Client: The target is a type I cysteine dioxygenase from Actinomycetota. Where does my 70-residue minibinder sit on it?

Target sequence: MSTVVAAPTPILEEEPSVVADLLPREGVLASGELQRLAATIAEQPERWSQLVQHDPARRHYELLHEDEHVTVWLICWSPGHDTGFHDHDTSSAGVAVAEGGIVDERLTAHGDPITTLLEPGRGTTIEPTEIHRVHHPGGEPTVSVHAYSPPLRRMGAYEVAPDGRLLRHAQPGEDGLEPVRSSH

Starting binder: MTEIQKYKLINRVRELFYNGNSEKAKELIKEYIKSIKKEGSDEAFEEFKEEFNDGDEDFEEFMEELFEEL

Folding the sequences together gives this model.
Amino acid sequence: MSTVVAAPTPILEEEPSVVADLLPREGVLASGELQRLAATIAEQPERWSQLVQHDPARRHYELLHEDEHVTVWLICWSPGHDTGFHDHDTSSAGVAVAEGGIVDERLTAHGDPITTLLEPGRGTTIEPTEIHRVHHPGGEPTVSVHAYSPPLRRMGAYEVAPDGRLLRHAQPGEDGLEPVRSSH
Amino acid sequence: MTEIQKYKLINRVRELFYNGNSEKAKELIKEYIKSIKKEGSDEAFEEFKEEFNDGDEDFEEFMEELFEEL
Repeated sequence: MSTVVAAPTPILEEEPSVVADLLPREGVLASGELQRLAATIAEQPERWSQLVQHDPARRHYELLHEDEHVTVWLICWSPGHDTGFHDHDTSSAGVAVAEGGIVDERLTAHGDPITTLLEPGRGTTIEPTEIHRVHHPGGEPTVSVHAYSPPLRRMGAYEVAPDGRLLRHAQPGEDGLEPVRSSH
Repeated sequence: MTEIQKYKLINRVRELFYNGNSEKAKELIKEYIKSIKKEGSDEAFEEFKEEFNDGDEDFEEFMEELFEEL
């Protein structure tokens, strides 16, 4: 008999995440490591398929993993969903698509955004200095995996001011994954 | 400098600061700060300083000290 009533431990915060065994090492991960982690998770739907929900009004997202160095999110997209332009503050990111497709628009210093269709087998990385926008191009529902390191605590959201200047608004990372009005 | 170039620079400065590379962050931005102070109006400089206000007290203090130093 246990003398400590911790045998049925509160398990949600202490149990390994459904993807913890896939982390390549301890510590802060580089963007390439994050992309490979996201891709590996995307290829193993038995770990996350029970979490998939598609809501036409807004993205659905699930936290797959969080530790001191890494956060990983599952994001479920429907046609018309759009993040708006944002950055990930101090975090690097890796993105993989498990089902469907999403379009990554990456702002460049001198010209039009670079646009890339992400789909199963074709992901991307995002460095902290980069500003990008992700949207669902229409068609079938999409599931993607997004890994961040250091953990995604803050994001920058970008808007054009009435005078034409670009403005950045810092947002908490947890709340920043959901657009306020599904605009942009 | 375009607005996008400006924010990519600010984002790099922020990254360097949070990774413990404050001297590199200063070196990266100092000539641009000096240029804005020298070539811009007082109003333009105050608007530029506001671009670094993001609600993070540590970063904002770092930048405020740098603005005063330069």

Consultant: Its first helix lies against the target's strand residues Y158 and R165 to R168, and loops bearing D87 to T90, L107 to A109, P128 and T129. A later binder loop meets target R154. All structures and binding verdicts here come from computation, not experiment.

Client: Each variant is compared with the parent, the best design so far. What about R to Y at position 14 with D to Y at position 56?

Consultant: It scores far below the parent. Binder R14 forms a salt bridge with target D89 and touches T90, while binder D56 rests against target R154. Tyrosine cannot keep that salt bridge, but the variant has no reliable placement, so the cause is uncertain.

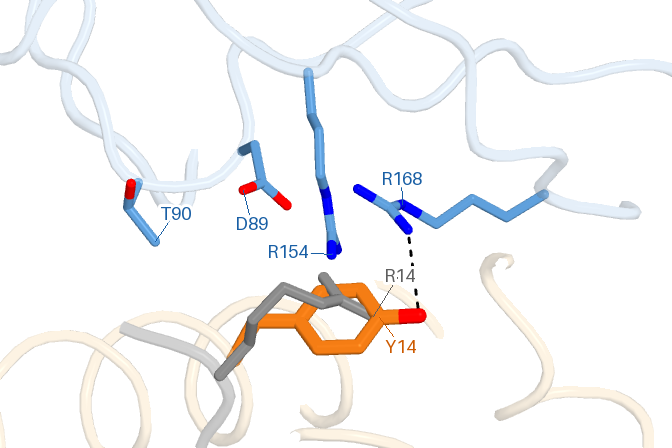
R to Y at position 14 near target D89, T90, R154 and R168, with the old side chain gray, the new orange and the target blue. These views use one predicted model apiece and draw its polar contacts as dashes; the text counts only contacts that most of the models share.

Client: And N to D at position 11 with E to D at position 15?

Consultant: Predicted binding is much weaker, with no dependable pose. Binder N11 hydrogen-bonds to target D87 and Y158, and binder E15 touches target P128. Aspartate at 11 cannot donate hydrogen bonds and may repel D87.

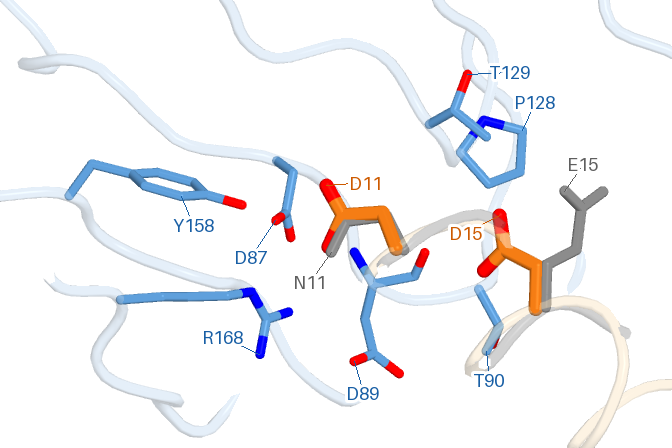
N to D at position 11 and E to D at position 15, overlaid on the parent's pose near target D87, P128 and Y158.

Client: Y to D at position 7 with D to E at position 54?

Consultant: The modelled interface deteriorates sharply, leaving the pose unresolved. Binder Y7 covers target Y158 and L166 to R168, with hydrogen bonds to the strand's backbone; a small acid probably cannot replace that ring. Lengthening binder D54 might also disturb its salt bridge with target R154.

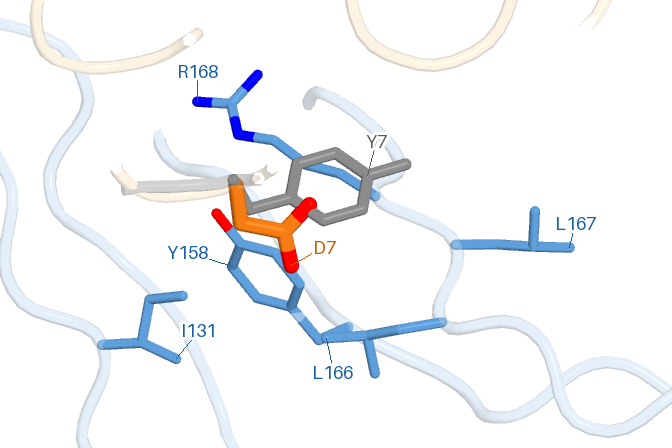
Y to D at position 7, overlaid on the parent's pose near target Y158 and L166 to R168.

Client: Y to H at position 7 with Y to F at position 18?

Consultant: This outperforms the parent in silico, and both replacements carry forward. Binder H7 retains contact with target Y158 and L166, including the hydrogen bond to L166's backbone, but loses L167 and R168. Binder F18 touches target T90 as tyrosine does, suggesting the hydroxyl is dispensable. These contacts do not explain the gain.

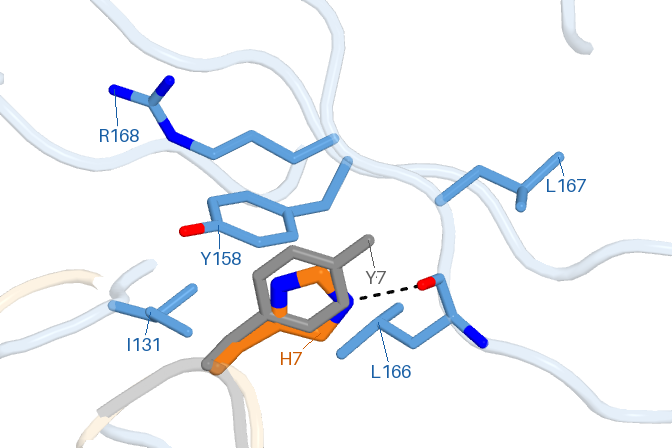
Y to H at position 7 beside target Y158 and L166 to R168.

Client: E to N at position 3 with R to F at position 12?

Consultant: The variant scores far below its new parent and cannot be placed reliably. Binder E3 lies against target R165 and L166, hydrogen-bonding to the latter's backbone, and binder R12 touches target T129. Shorter asparagine may not reach, or the ring may fit poorly.

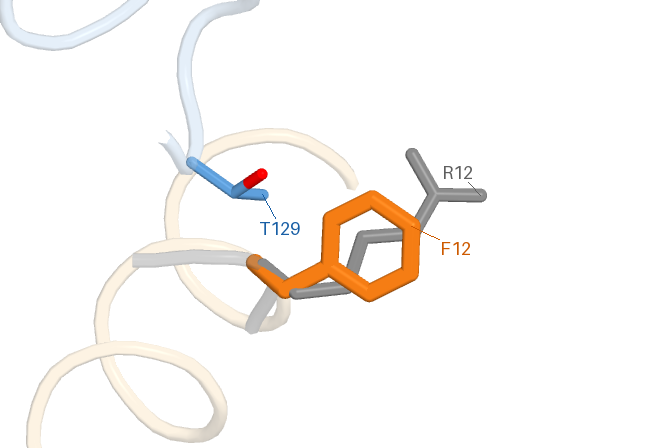
R to F at position 12, overlaid on the parent's pose beside target T129.

Client: K to F at position 6 with D to H at position 56?

Consultant: It scores about level, so the parent stays. Binder position 6 loses a marginal contact with target L166. At 56, a faint touch on target R154 becomes contact with R154 and D89, including a hydrogen bond to D89. Binder D54 loses its salt bridge, however, so gains and losses may cancel.

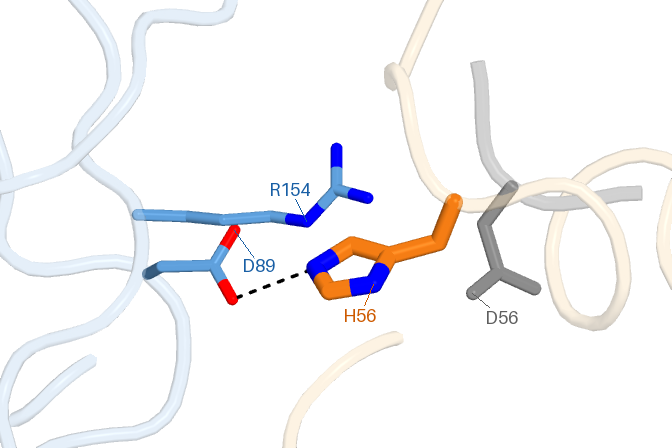
D to H at position 56 beside target D89 and R154.

Client: R to E at both positions 12 and 14?

Consultant: Predicted binding is far weaker. Binder R14 sits near the like charges of target R154 and R168; E14 gains a salt bridge with R154 but faces negative D89. Binder E12 only grazes target T129. With both charges nearby, reversing position 14 seems to exchange one repulsion for another.

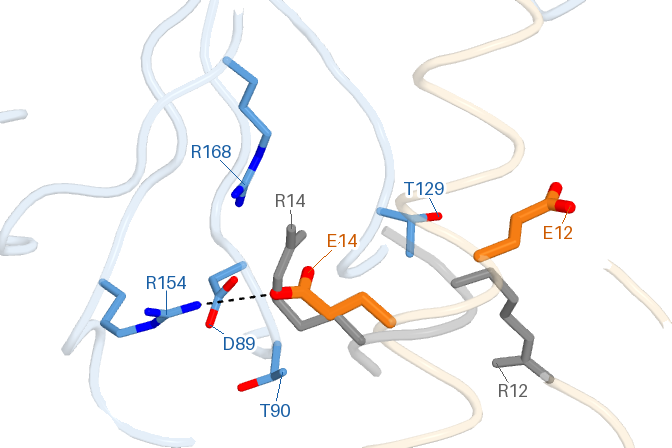
R to E at positions 12 and 14 near target D89, T129, R154 and R168.

Client: R to F at position 12 with R to D at position 14?

Consultant: This underperforms badly in silico, without a trustworthy pose. An acid at 14 could again repel target D89, and phenylalanine may not reproduce arginine's contact with target T129. Their effects cannot be separated.

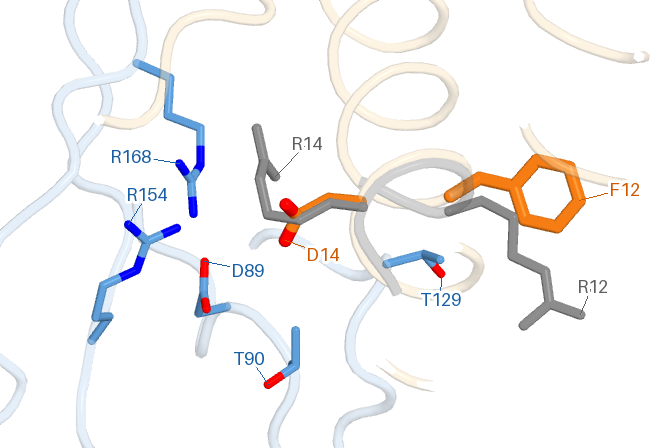
R to F at position 12 and R to D at position 14, overlaid on the parent's pose near target D89, T129 and R154.

Client: H to V at position 7 with F to W at position 18?

Consultant: It scores below the parent. Binder V7 keeps target Y158 and L166 and adds I131, but its nonpolar side chain cannot hydrogen-bond to L166's backbone, a plausible cost. Binder W18 still touches target T90, while binder E3 loses its packing against L166.

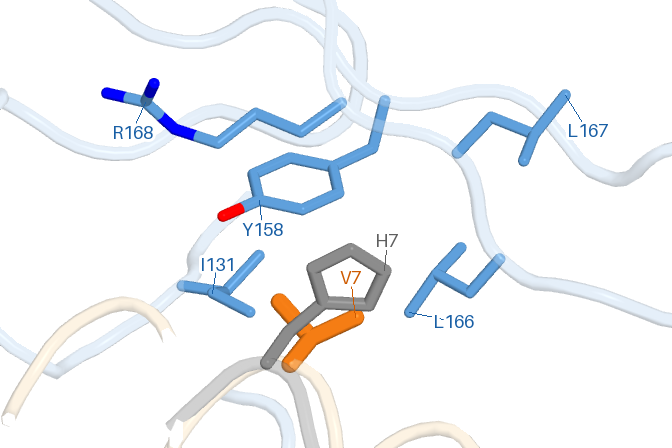
H to V at position 7 beside target I131, Y158 and L166.

Client: E to G at position 15 with D to S at position 56?

Consultant: The modelled interface deteriorates greatly. Binder position 15 loses target P128 and merely brushes T90, while 56 stays marginal against target R154. Glycine removes a side chain and tends to destabilize helices, making it the likelier cause.

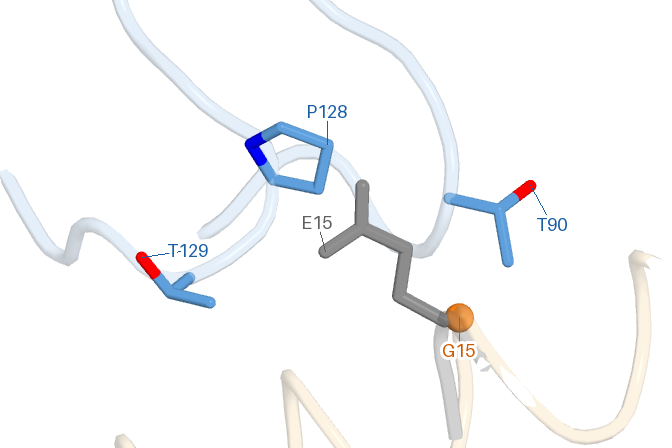
E to G at position 15 near target T90, P128 and T129.

Client: N to V at position 11 with R to H at position 12?

Consultant: Predicted binding is much weaker. Binder V11 still touches target T129 but loses asparagine's hydrogen bonds to D87 and Y158, and binder H12 loses steady contact with T129. Nonpolar contact alone seems insufficient in this polar patch.

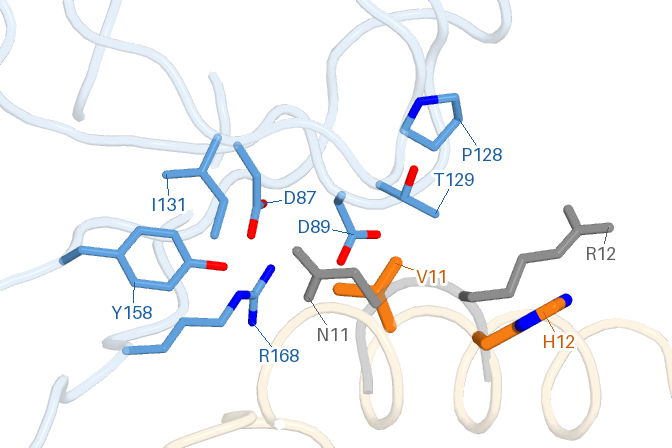
N to V at position 11 and R to H at position 12 near target D87, T129 and Y158.

Client: I to V at position 4 with E to K at position 46?

Consultant: The modelled interface improves, and both replacements enter the parent. Binder V4 keeps target L107 and adds T108; position 46 has no lasting target contact either way. Binder H7 regains target L167 and R168, and binder N11 adds a hydrogen bond to target T129's backbone. Smaller valine may let the helix settle closer, though the charge change could also contribute.

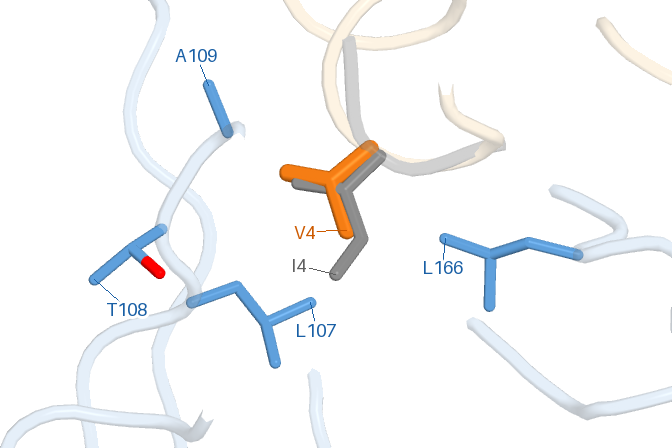
I to V at position 4 beside target L107 and T108.

Client: N to K at position 11 with E to M at position 51?

Consultant: It scores far below the parent. Binder K11 gains a salt bridge with target D87 and new backbone partners, but loses the hydrogen bonds to Y158 and T129 and approaches positive R168. Binder M51 loses glutamate's contact with target L167 and its backbone pairing with R168. Binder R12 and F18 also lose contacts, suggesting a wider disturbance.

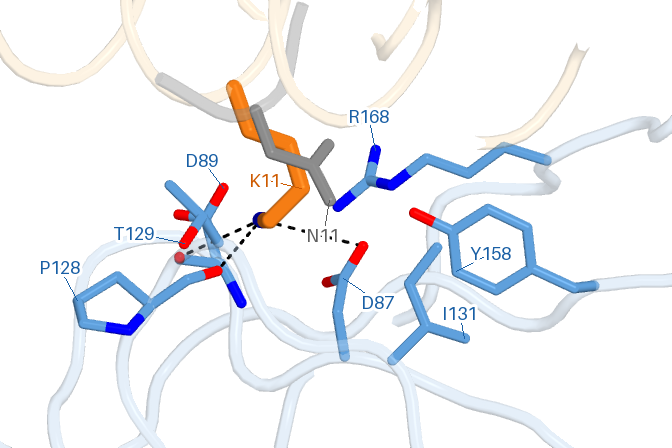
N to K at position 11 near target D87, T129, Y158 and R168.

Client: T to L at position 2 with G to E at position 55?

Consultant: The variant underperforms in silico. Binder L2 loses threonine's hydrogen bond to target A109's backbone. Position 55 still only skims target R154 and A170, but binder N53 loses its contacts with target R168 to A170, perhaps because the loop needs glycine's flexibility.

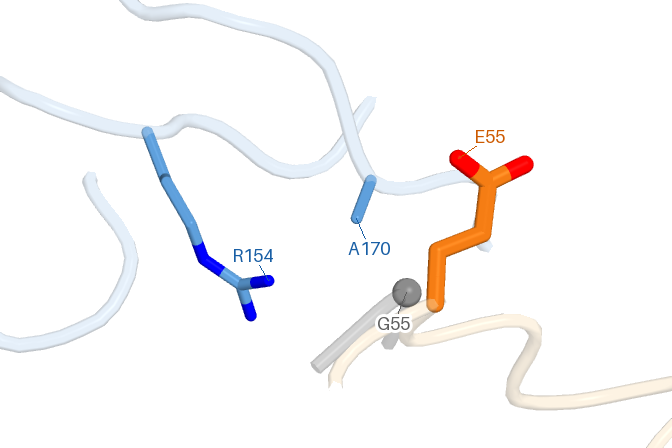
G to E at position 55 near target R154 and A170.

Client: Q to E at position 5 with R to K at position 12?

Consultant: Predicted binding is essentially unchanged, so neither is kept. Binder E5 retains target A109 and adds a hydrogen bond to H110. Binder K12 touches target T129 as arginine does, suggesting either long, basic side chain serves.

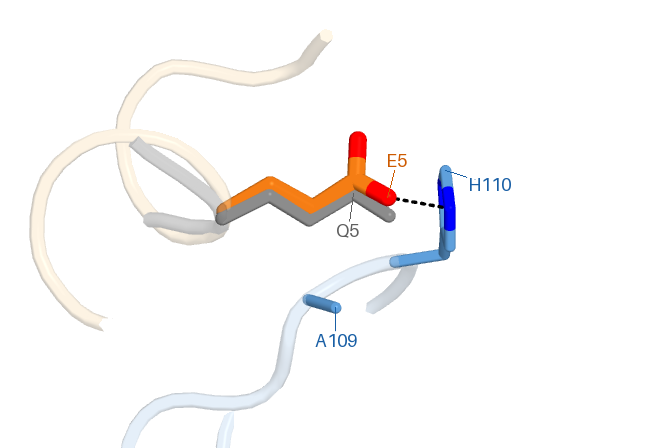
Q to E at position 5 beside target A109 and H110.

Client: Which design is best overall?

Consultant: The parent carrying V4, H7, F18 and K46, which scores far above the start and has a confidently predicted interface: MTEVQKHKLINRVRELFFNGNSEKAKELIKEYIKSIKKEGSDEAFKEFKEEFNDGDEDFEEFMEELFEEL

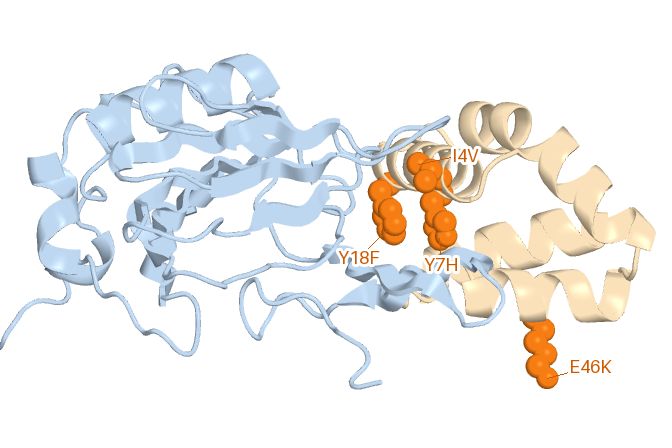
The final complex, with the target pale blue, the binder pale orange and changed side chains as orange spheres.

Client: What does this target want from a binder?

Consultant: Replacements come in pairs, so individual preferences are inferences. The predictions favor a first helix with a hydrogen-bonding ring at 7 against target Y158 and L166, and neutral asparagine at 11 linking target D87, Y158 and T129. Around these, they favor threonine at 2, glutamate at 3 and 15, a compact hydrophobe at 4, a long basic residue at 12, arginine at 14 and phenylalanine at 18. Binder E51 and N53 hold the target strand, with D54 pairing with target R154 and glycine alongside at 55. The predictions disfavor acids at 7, 11, 12 and 14, valine at 7 or 11, lysine at 11 and glycine at 15.